The target is a bacterial DUF5655 domain-containing protein.

Target sequence: MAQANEVIKDRYEALKAFLLALGDDVQIKELKNYIAFKRIRNFACIEFSPQAGKIYAYIKVNPGSVNIIEGFTRDVRNIGHWGTGDLEITIISDDDIERAKPLLARSYEIN

Starting nanobody, numbered sequentially along the chain: EVQLVESGGGLVQPGGSLTLSCAASGFTVGDYVTAWYRQAPGKKRELVAGITNVGNPYYMDSVKGRFTISRDNAKNSVYLQMNSLRAEDTAVYYCATVLKATDGDPYDESSYDLWGQGTLVTVSS

Here is the predicted structure of the unmutated complex.
């Protein structure tokens, strides 16, 4: 439990560093259940699941424009979730952060 | 037609327990955020507990350790187990669902799209 929470914290810090590096206009708004990364509008919304060992990122990229990979990306246009975003990215390892970077950058640039 | 129906309310003594049920129809409950709100007489509705589409629970501070939210996707239902009930828990309890992704605050009732009719819980000696 404590170890999984620490791993999730370290992984989030890596994700946060990447998101902040996308531009000097990136702002963070922390709500109780999720963290929003925004320019004028949110471009990435982060929900944590420490018990499951997962981080979920909701981004504003059209799911029809990506190759959906089961277990990694999910079309959430018809899913009720906190934070706006049409594509869900599931991050369970540091490798998943690397895989997510192009999609996160694309959401930043569009928004 | 989408619908939420609460049940399980009743009269209980302080220190007692109740289980509330929220049955969803017309949609798959596991694809959405579902929360319990309550409204005591003369007060605004307030969040009690919620469970996100990915199964993460959240609670108001005053019920942490006493209440547990859960979801049973096979029964298309969300439950609120209420233990160690107090007189201040007396309220009409509503379940509510977020049907569309929202930048709203989970603790703000205006973030929720669909509401049940409510079930009364009375905690009295």
């Amino acid at each position: 439990m404590a170890q999984a929470n620490e791993v999730i914290k370290d992984r989030y810090e890596a994700l946060k560093a990447f998101l902040l590096a996308l531009g000097d206009d990136v702002q963070i708004k922390e709500l109780k259940n999720y963290i929003a990364f925004k320019r004028i509008r949110n471009f990435a919304c982060i929900e944590f699941s420490p018990q499951a060992g997962k981080i979920y990122a909701y981004i504003k990229v059209n799911p029809g424009s990506v190759n959906i990979i089961e277990g990694f990306t999910r079309d959430v246009r018809n899913i009720g979730h906190w934070g706006t975003g049409d594509l869900e990215i599931t991050i369970i390892s540091d490798d998943d952060i690397e895989r997510a970077k192009p999609l996160l950058a694309r959401s930043y640039e569009i928004n | 037609e989408v619908q939420l129906v609460e049940s399980g309310g009743g009269l209980v003594q302080p220190g007692g327990s109740l289980t509330l049920s929220c049955a969803a129809s017309g949609f798959t409950v596991g694809d959405y955020v579902t929360a319990w709100y309550r409204q005591a007489p003369g007060k605004k509705r307030e969040l009690v507990a919620g469970i996100t589409n990915v199964g993460n629970p959240y609670y108001m501070d005053s019920v942490k350790g006493r209440f547990t939210i859960s979801r049973d996707n096979a029964k298309n239902s969300v439950y609120l187990q209420m233990n160690s009930l107090r007189a201040e828990d007396t309220a009409v309890y509503y379940c509510a669902t977020v049907l569309k992704a929202t930048d709203g605050d989970p603790y703000d009732e205006s973030s929720y799209d669909l509401w049940g009719q409510g079930t009364l819980v009375t905690v009295s000696s």

All structures and effects on binding described here are computational predictions, not measurements.

## Trial 1: p.Asp103Phe

The substitution p.Asp103Phe ranks far worse than the starting design, which remains the baseline. In CDR3, the binder's Asp103 hydrogen-bonds to target Asn42 and Thr84, and through its backbone to target Tyr34. A phenyl ring cannot replace a carboxylate's hydrogen bonds, which may be why this variant cannot be placed reliably on the target.

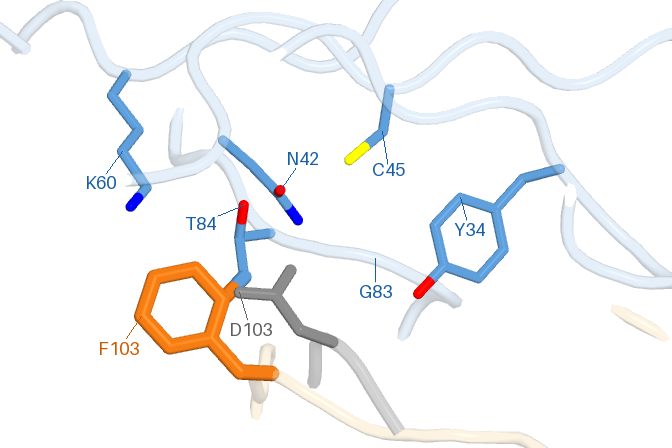
The site of p.Asp103Phe, with the old side chain gray, the new one orange, and target residues, including Tyr34, Asn42 and Thr84, blue. Each close-up shows one of several predicted models, with close polar atoms joined by dashes; the text follows the consensus of the predictions, so the two can differ.

## Trial 2: p.Tyr58Met + p.Asp105Ile

Together, p.Tyr58Met + p.Asp105Ile greatly underperform the baseline in silico and are dropped. The binder's Tyr58 (CDR2) rests against target Asn33 and Trp82, and its Asp105 (CDR3) against target Leu31. The variant's placement is uncertain, and losing either the aromatic ring or the charge could be responsible.

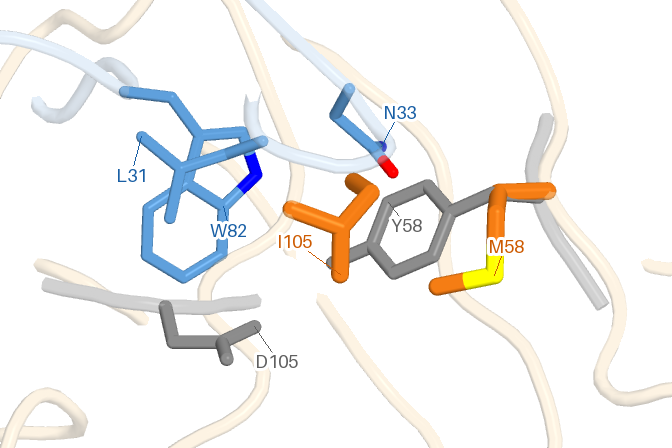
The p.Tyr58Met + p.Asp105Ile variant laid onto the baseline's pose, beside target Leu31, Asn33 and Trp82.

## Trial 3: p.Val98Ala

With p.Val98Ala, the design ranks far worse, so the baseline stands. Val98 is one of several CDR3 residues gathered around target Trp82. Trimming it to alanine probably leaves a gap beside the indole ring, and no dependable binding mode emerges.

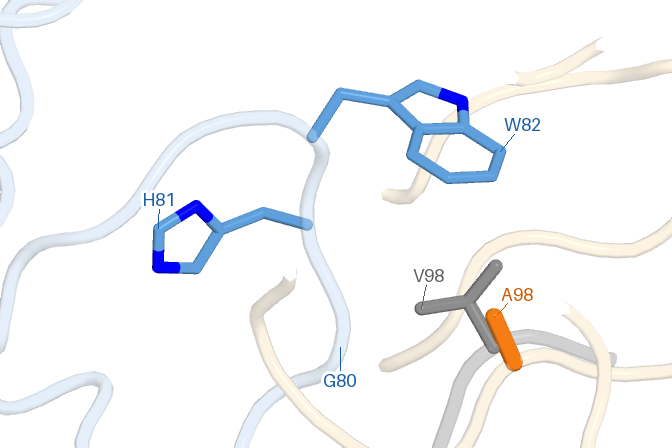
The site of p.Val98Ala, with target Gly80, His81 and Trp82.

## Trial 4: p.Asp105Glu + p.Tyr112Phe

The CDR3 pair p.Asp105Glu + p.Tyr112Phe ranks worse and is not kept. Phe112 preserves the tyrosine's contact with target Trp82, but Glu105 only grazes target Leu31 and Lys32, where aspartate sat against Leu31. Nearby, binder Gly104 loses its backbone hydrogen bond to target Tyr34, and binder Tyr107 trades target Lys32 for Trp82. Even conservative substitutions seem able to unsettle this loop.

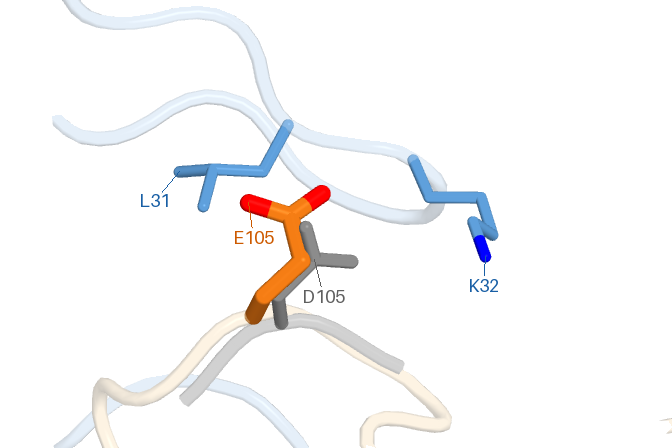
The site of p.Asp105Glu, with target Leu31 and Lys32.

## Trial 5: p.Thr52Tyr + p.Gly104Trp

The baseline stays after p.Thr52Tyr + p.Gly104Trp, which ranks far worse. Thr52 in CDR2 hydrogen-bonds to target Glu47, and the backbone of Gly104 in CDR3 to target Tyr34. Large aromatic side chains could crowd either site, and replacing glycine restricts backbone geometry, but the modelled complex is too uncertain to show which matters.

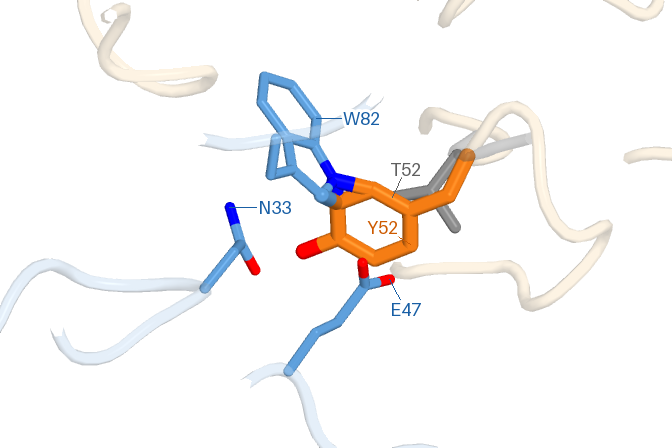
The site of p.Thr52Tyr, with target Asn33, Glu47 and Trp82.

## Trial 6: p.Val54Pro + p.Ala101Leu

Combining p.Val54Pro + p.Ala101Leu underperforms in silico by a wide margin, and neither is retained. Binder Val54 (CDR2) touches target Tyr56, while Ala101 (CDR3) lies against target His81. The variant finds no convincing position. Proline may distort its loop, or leucine may be too bulky.

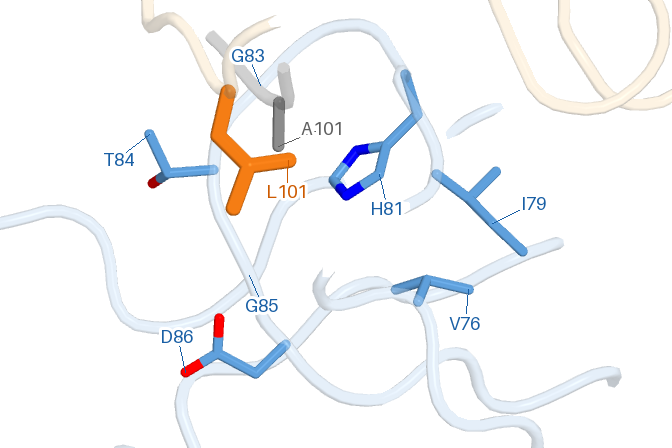
The site of p.Ala101Leu, with target residues including Ile79, His81 and Thr84.

## Trial 7: p.Asp103Phe + p.Tyr107Leu

The pair p.Asp103Phe + p.Tyr107Leu ranks about level with the baseline, which is unchanged. Phe103 exchanges aspartate's hydrogen bonds for packing against target Lys29, Leu31, Tyr34, Ala36 and Asn42. Leu107, also in CDR3, gives up the tyrosine's contact with target Lys32 and finds no consistent partner. Since p.Asp103Phe alone fares so poorly, leucine appears to compensate here, perhaps by letting the loop settle differently.

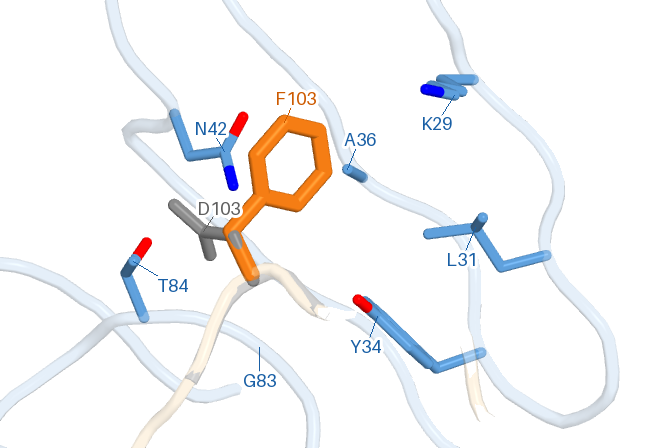
The site of p.Asp103Phe, with target residues including Lys29, Leu31, Tyr34 and Ala36.

## Trial 8: p.Ala101Ser + p.Pro106Val

In silico, p.Ala101Ser + p.Pro106Val outperforms the baseline and replaces it. Ser101 lies against target His81, as alanine did. Further along CDR3, Val106 keeps proline's contacts with target Asn33 and Trp82 but touches Lys32 instead of Tyr34. Valine allows more backbone freedom and supplies an amide hydrogen, though this trial cannot divide the credit between the substitutions.

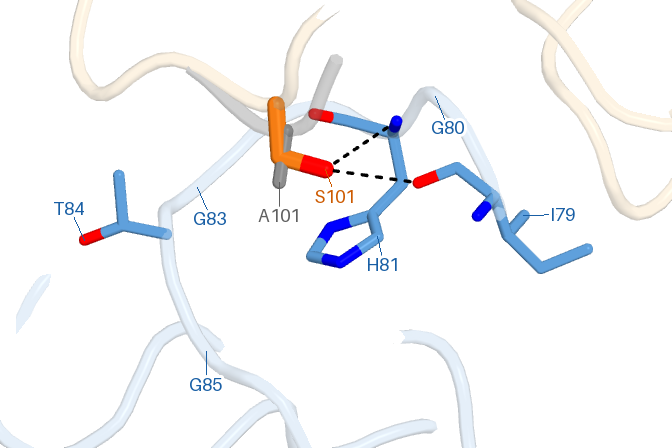
The site of p.Ala101Ser, with target residues including His81, Gly83 and Thr84.

## Trial 9: p.Tyr32His

The CDR1 substitution p.Tyr32His ranks better and joins the baseline. Histidine retains tyrosine's packing against target Ile79 and Gly80 and adds a hydrogen bond to the Gly80 backbone. Binder Val98 also gains contact with that glycine, while binder Asp31 loses its backbone hydrogen bond to it. The smaller polar ring plausibly suits the exposed main chain.

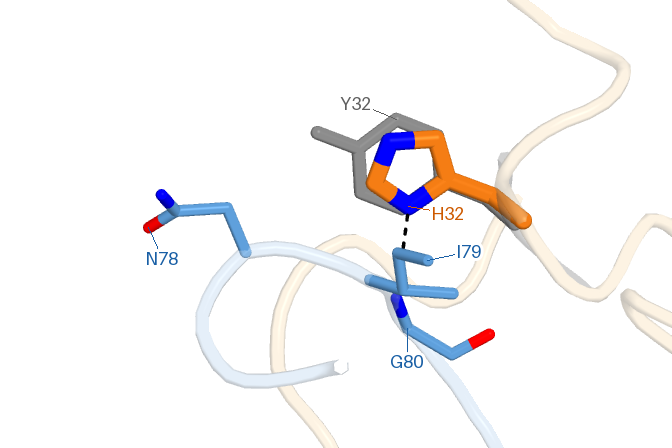
The site of p.Tyr32His, with target Asn78, Ile79 and Gly80.

## Trial 10: p.Asp103Phe

On the updated baseline, p.Asp103Phe ranks far worse and is discarded. Phe103 keeps the backbone hydrogen bond to target Tyr34 and still touches target Thr84, but the hydrogen bonds to target Asn42 and Thr84 disappear. The broad packing that may have offset this loss in trial 7 is absent.

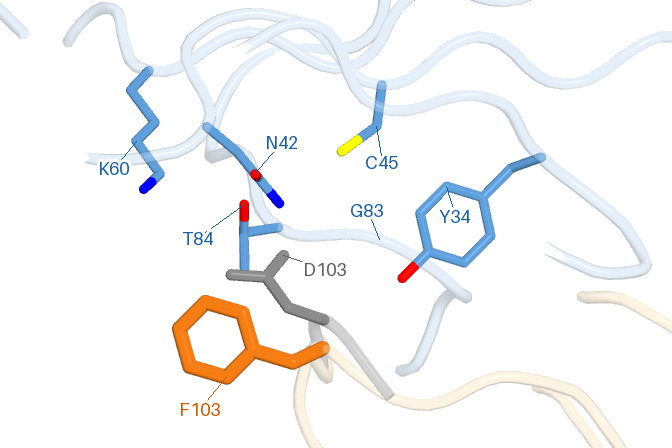
The site of p.Asp103Phe, with target residues including Tyr34, Asn42 and Thr84.

## Trial 11: p.Tyr107Leu

By itself, p.Tyr107Leu outperforms the baseline in silico and is carried forward. Leucine contacts target Lys32, as tyrosine did, so the explanation may lie with its neighbours. Binder Asp105 now packs against that lysine and hydrogen-bonds to its backbone, and binder Tyr58 shifts to it from target Asn33. A smaller side chain at 107 may let the binder close around Lys32.

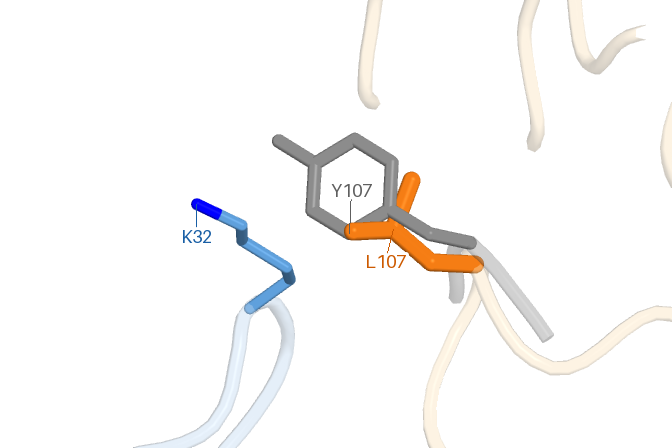
The site of p.Tyr107Leu, with target Lys32.

## Trial 12: p.Val33Leu

The design ranks far worse with p.Val33Leu, so valine stays. Val33 in CDR1 forms a main-chain hydrogen bond with target Gly80 and nestles against target His81 and Trp82. The leucine variant has no trustworthy placement, suggesting that a longer side chain fits poorly even though it is also hydrophobic.

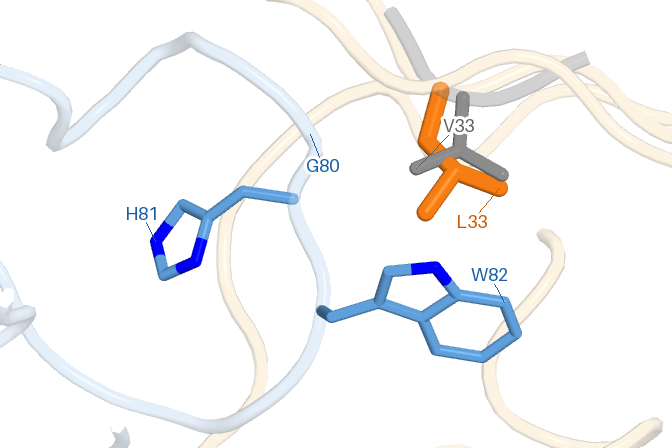
The site of p.Val33Leu, with target Gly80, His81 and Trp82.

## Trial 13: p.Val33Phe

At the same position, p.Val33Phe heavily underperforms the baseline in silico and is set aside. Phe33 preserves the bond to target Gly80 and the contact with Trp82, but loses His81. Binder Asn53 also loses its contact with that histidine and its hydrogen bond to the target's Tyr58. Both replacements point to a space sized for valine.

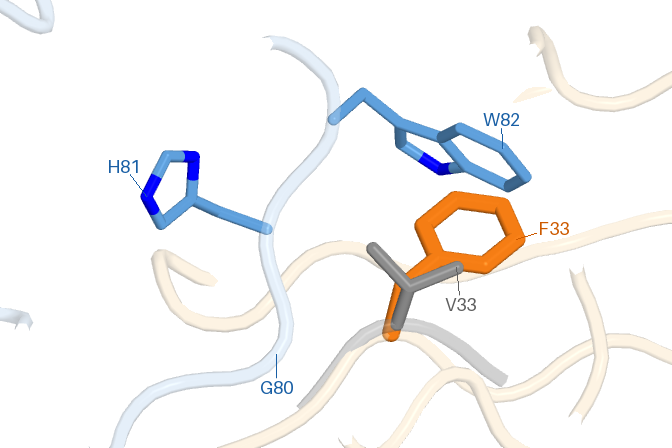
The site of p.Val33Phe, with target Gly80, His81 and Trp82.

## Trial 14: p.Val106Pro

The reversion p.Val106Pro ranks worse, leaving the baseline intact. Val106 makes a backbone hydrogen bond to target Asn33 that proline loses, plausibly because it has no amide hydrogen. Binder Asp105 also loses its bond to the target Lys32 backbone, and contacts gained elsewhere apparently do not compensate. This supports a contribution from Val106 itself, while that of Ser101 remains unknown.

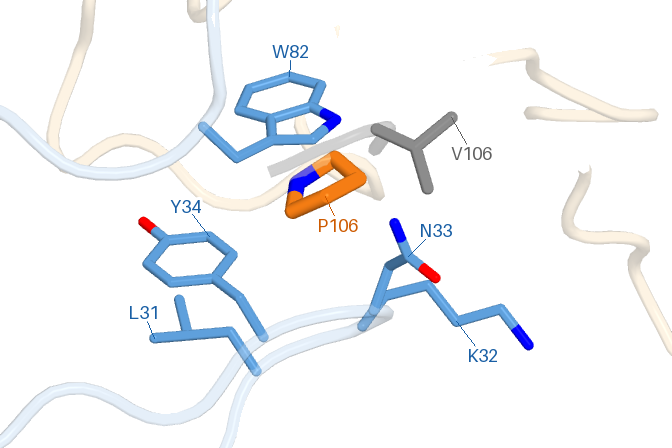
The site of p.Val106Pro, with target residues including Lys32, Asn33, Tyr34 and Trp82.

## Trial 15: p.Asp103Phe

With Leu107 now in the baseline, p.Asp103Phe ranks far worse and is not adopted. Of aspartate's contacts, only the backbone hydrogen bond to target Tyr34 survives. The compensation in trial 7 therefore seems to depend on more than Leu107, since the binder has also changed at positions 32, 101 and 106.

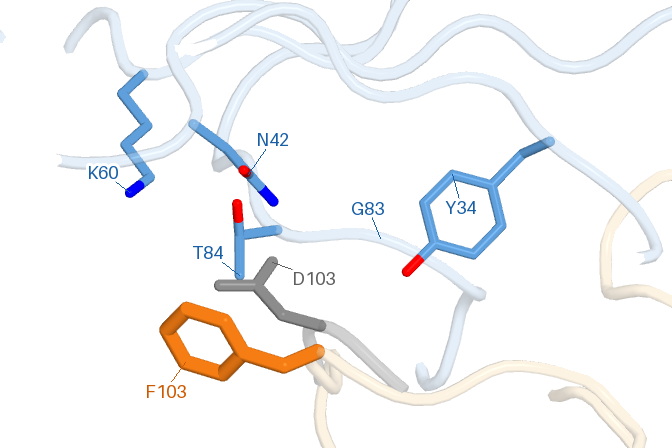
The site of p.Asp103Phe, with target residues including Tyr34, Asn42 and Thr84.

## Trial 16: p.Tyr58Arg

In CDR2, p.Tyr58Arg underperforms sharply in silico, and the baseline holds. Tyrosine leans against target Lys32, whereas arginine hydrogen-bonds to target Asn33, and binder Val106 loses its own bond to that asparagine. The new bond probably fails to repay these losses, and a positive charge near the lysine may add a penalty.

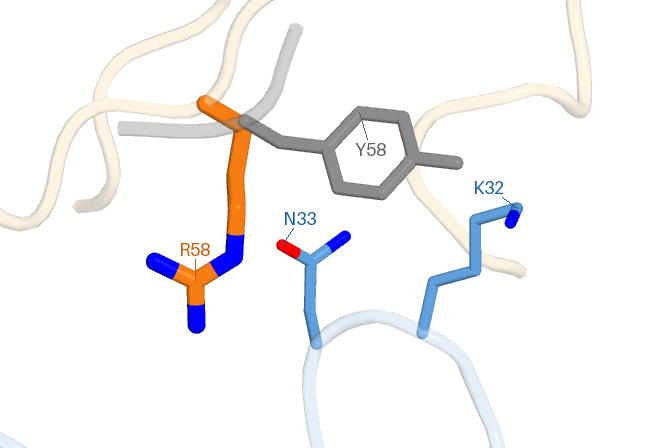
The site of p.Tyr58Arg, with target Lys32 and Asn33.

## The final design

The best design is the baseline from trial 11, p.Tyr32His + p.Ala101Ser + p.Pro106Val + p.Tyr107Leu. It ranks far better than the start, and its interface is predicted with confidence.

Final sequence: EVQLVESGGGLVQPGGSLTLSCAASGFTVGDHVTAWYRQAPGKKRELVAGITNVGNPYYMDSVKGRFTISRDNAKNSVYLQMNSLRAEDTAVYYCATVLKSTDGDVLDESSYDLWGQGTLVTVSS

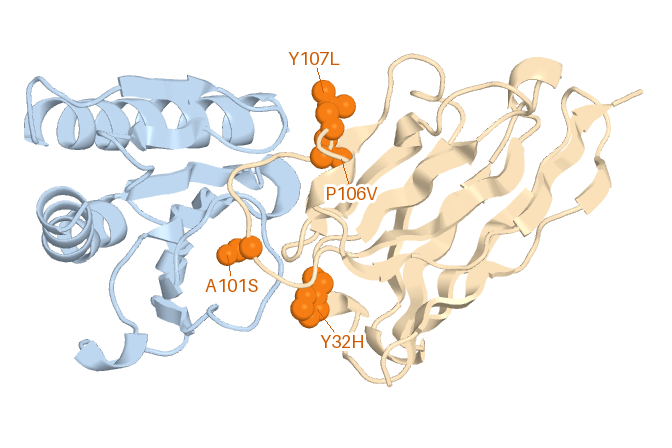
The final complex, with the target pale blue, the binder pale orange and the side chains that differ from the start as orange spheres.

The predictions favor a binder that fits closely around two target loops. Along the target's Ile79 to Thr84 stretch, they prefer a hydrogen-bonding histidine at binder position 32, compact valines at 33 and 98 beside target Trp82, and aspartate at 103 to bond with target Asn42 and Thr84. At the target's Leu31 to Tyr34 loop, they prefer valine, with its available backbone amide, at binder position 106, leucine at 107 and tyrosine at 58. Binder Thr52, Asn56 and Thr102 supply further hydrogen bonds, although no trial isolates their value.

The predictions argue against enlarging binder Val33, shrinking Val98, restoring proline at 106 or placing arginine at 58. Phenylalanine at 103 is tolerated in just one background and brings no predicted gain even there.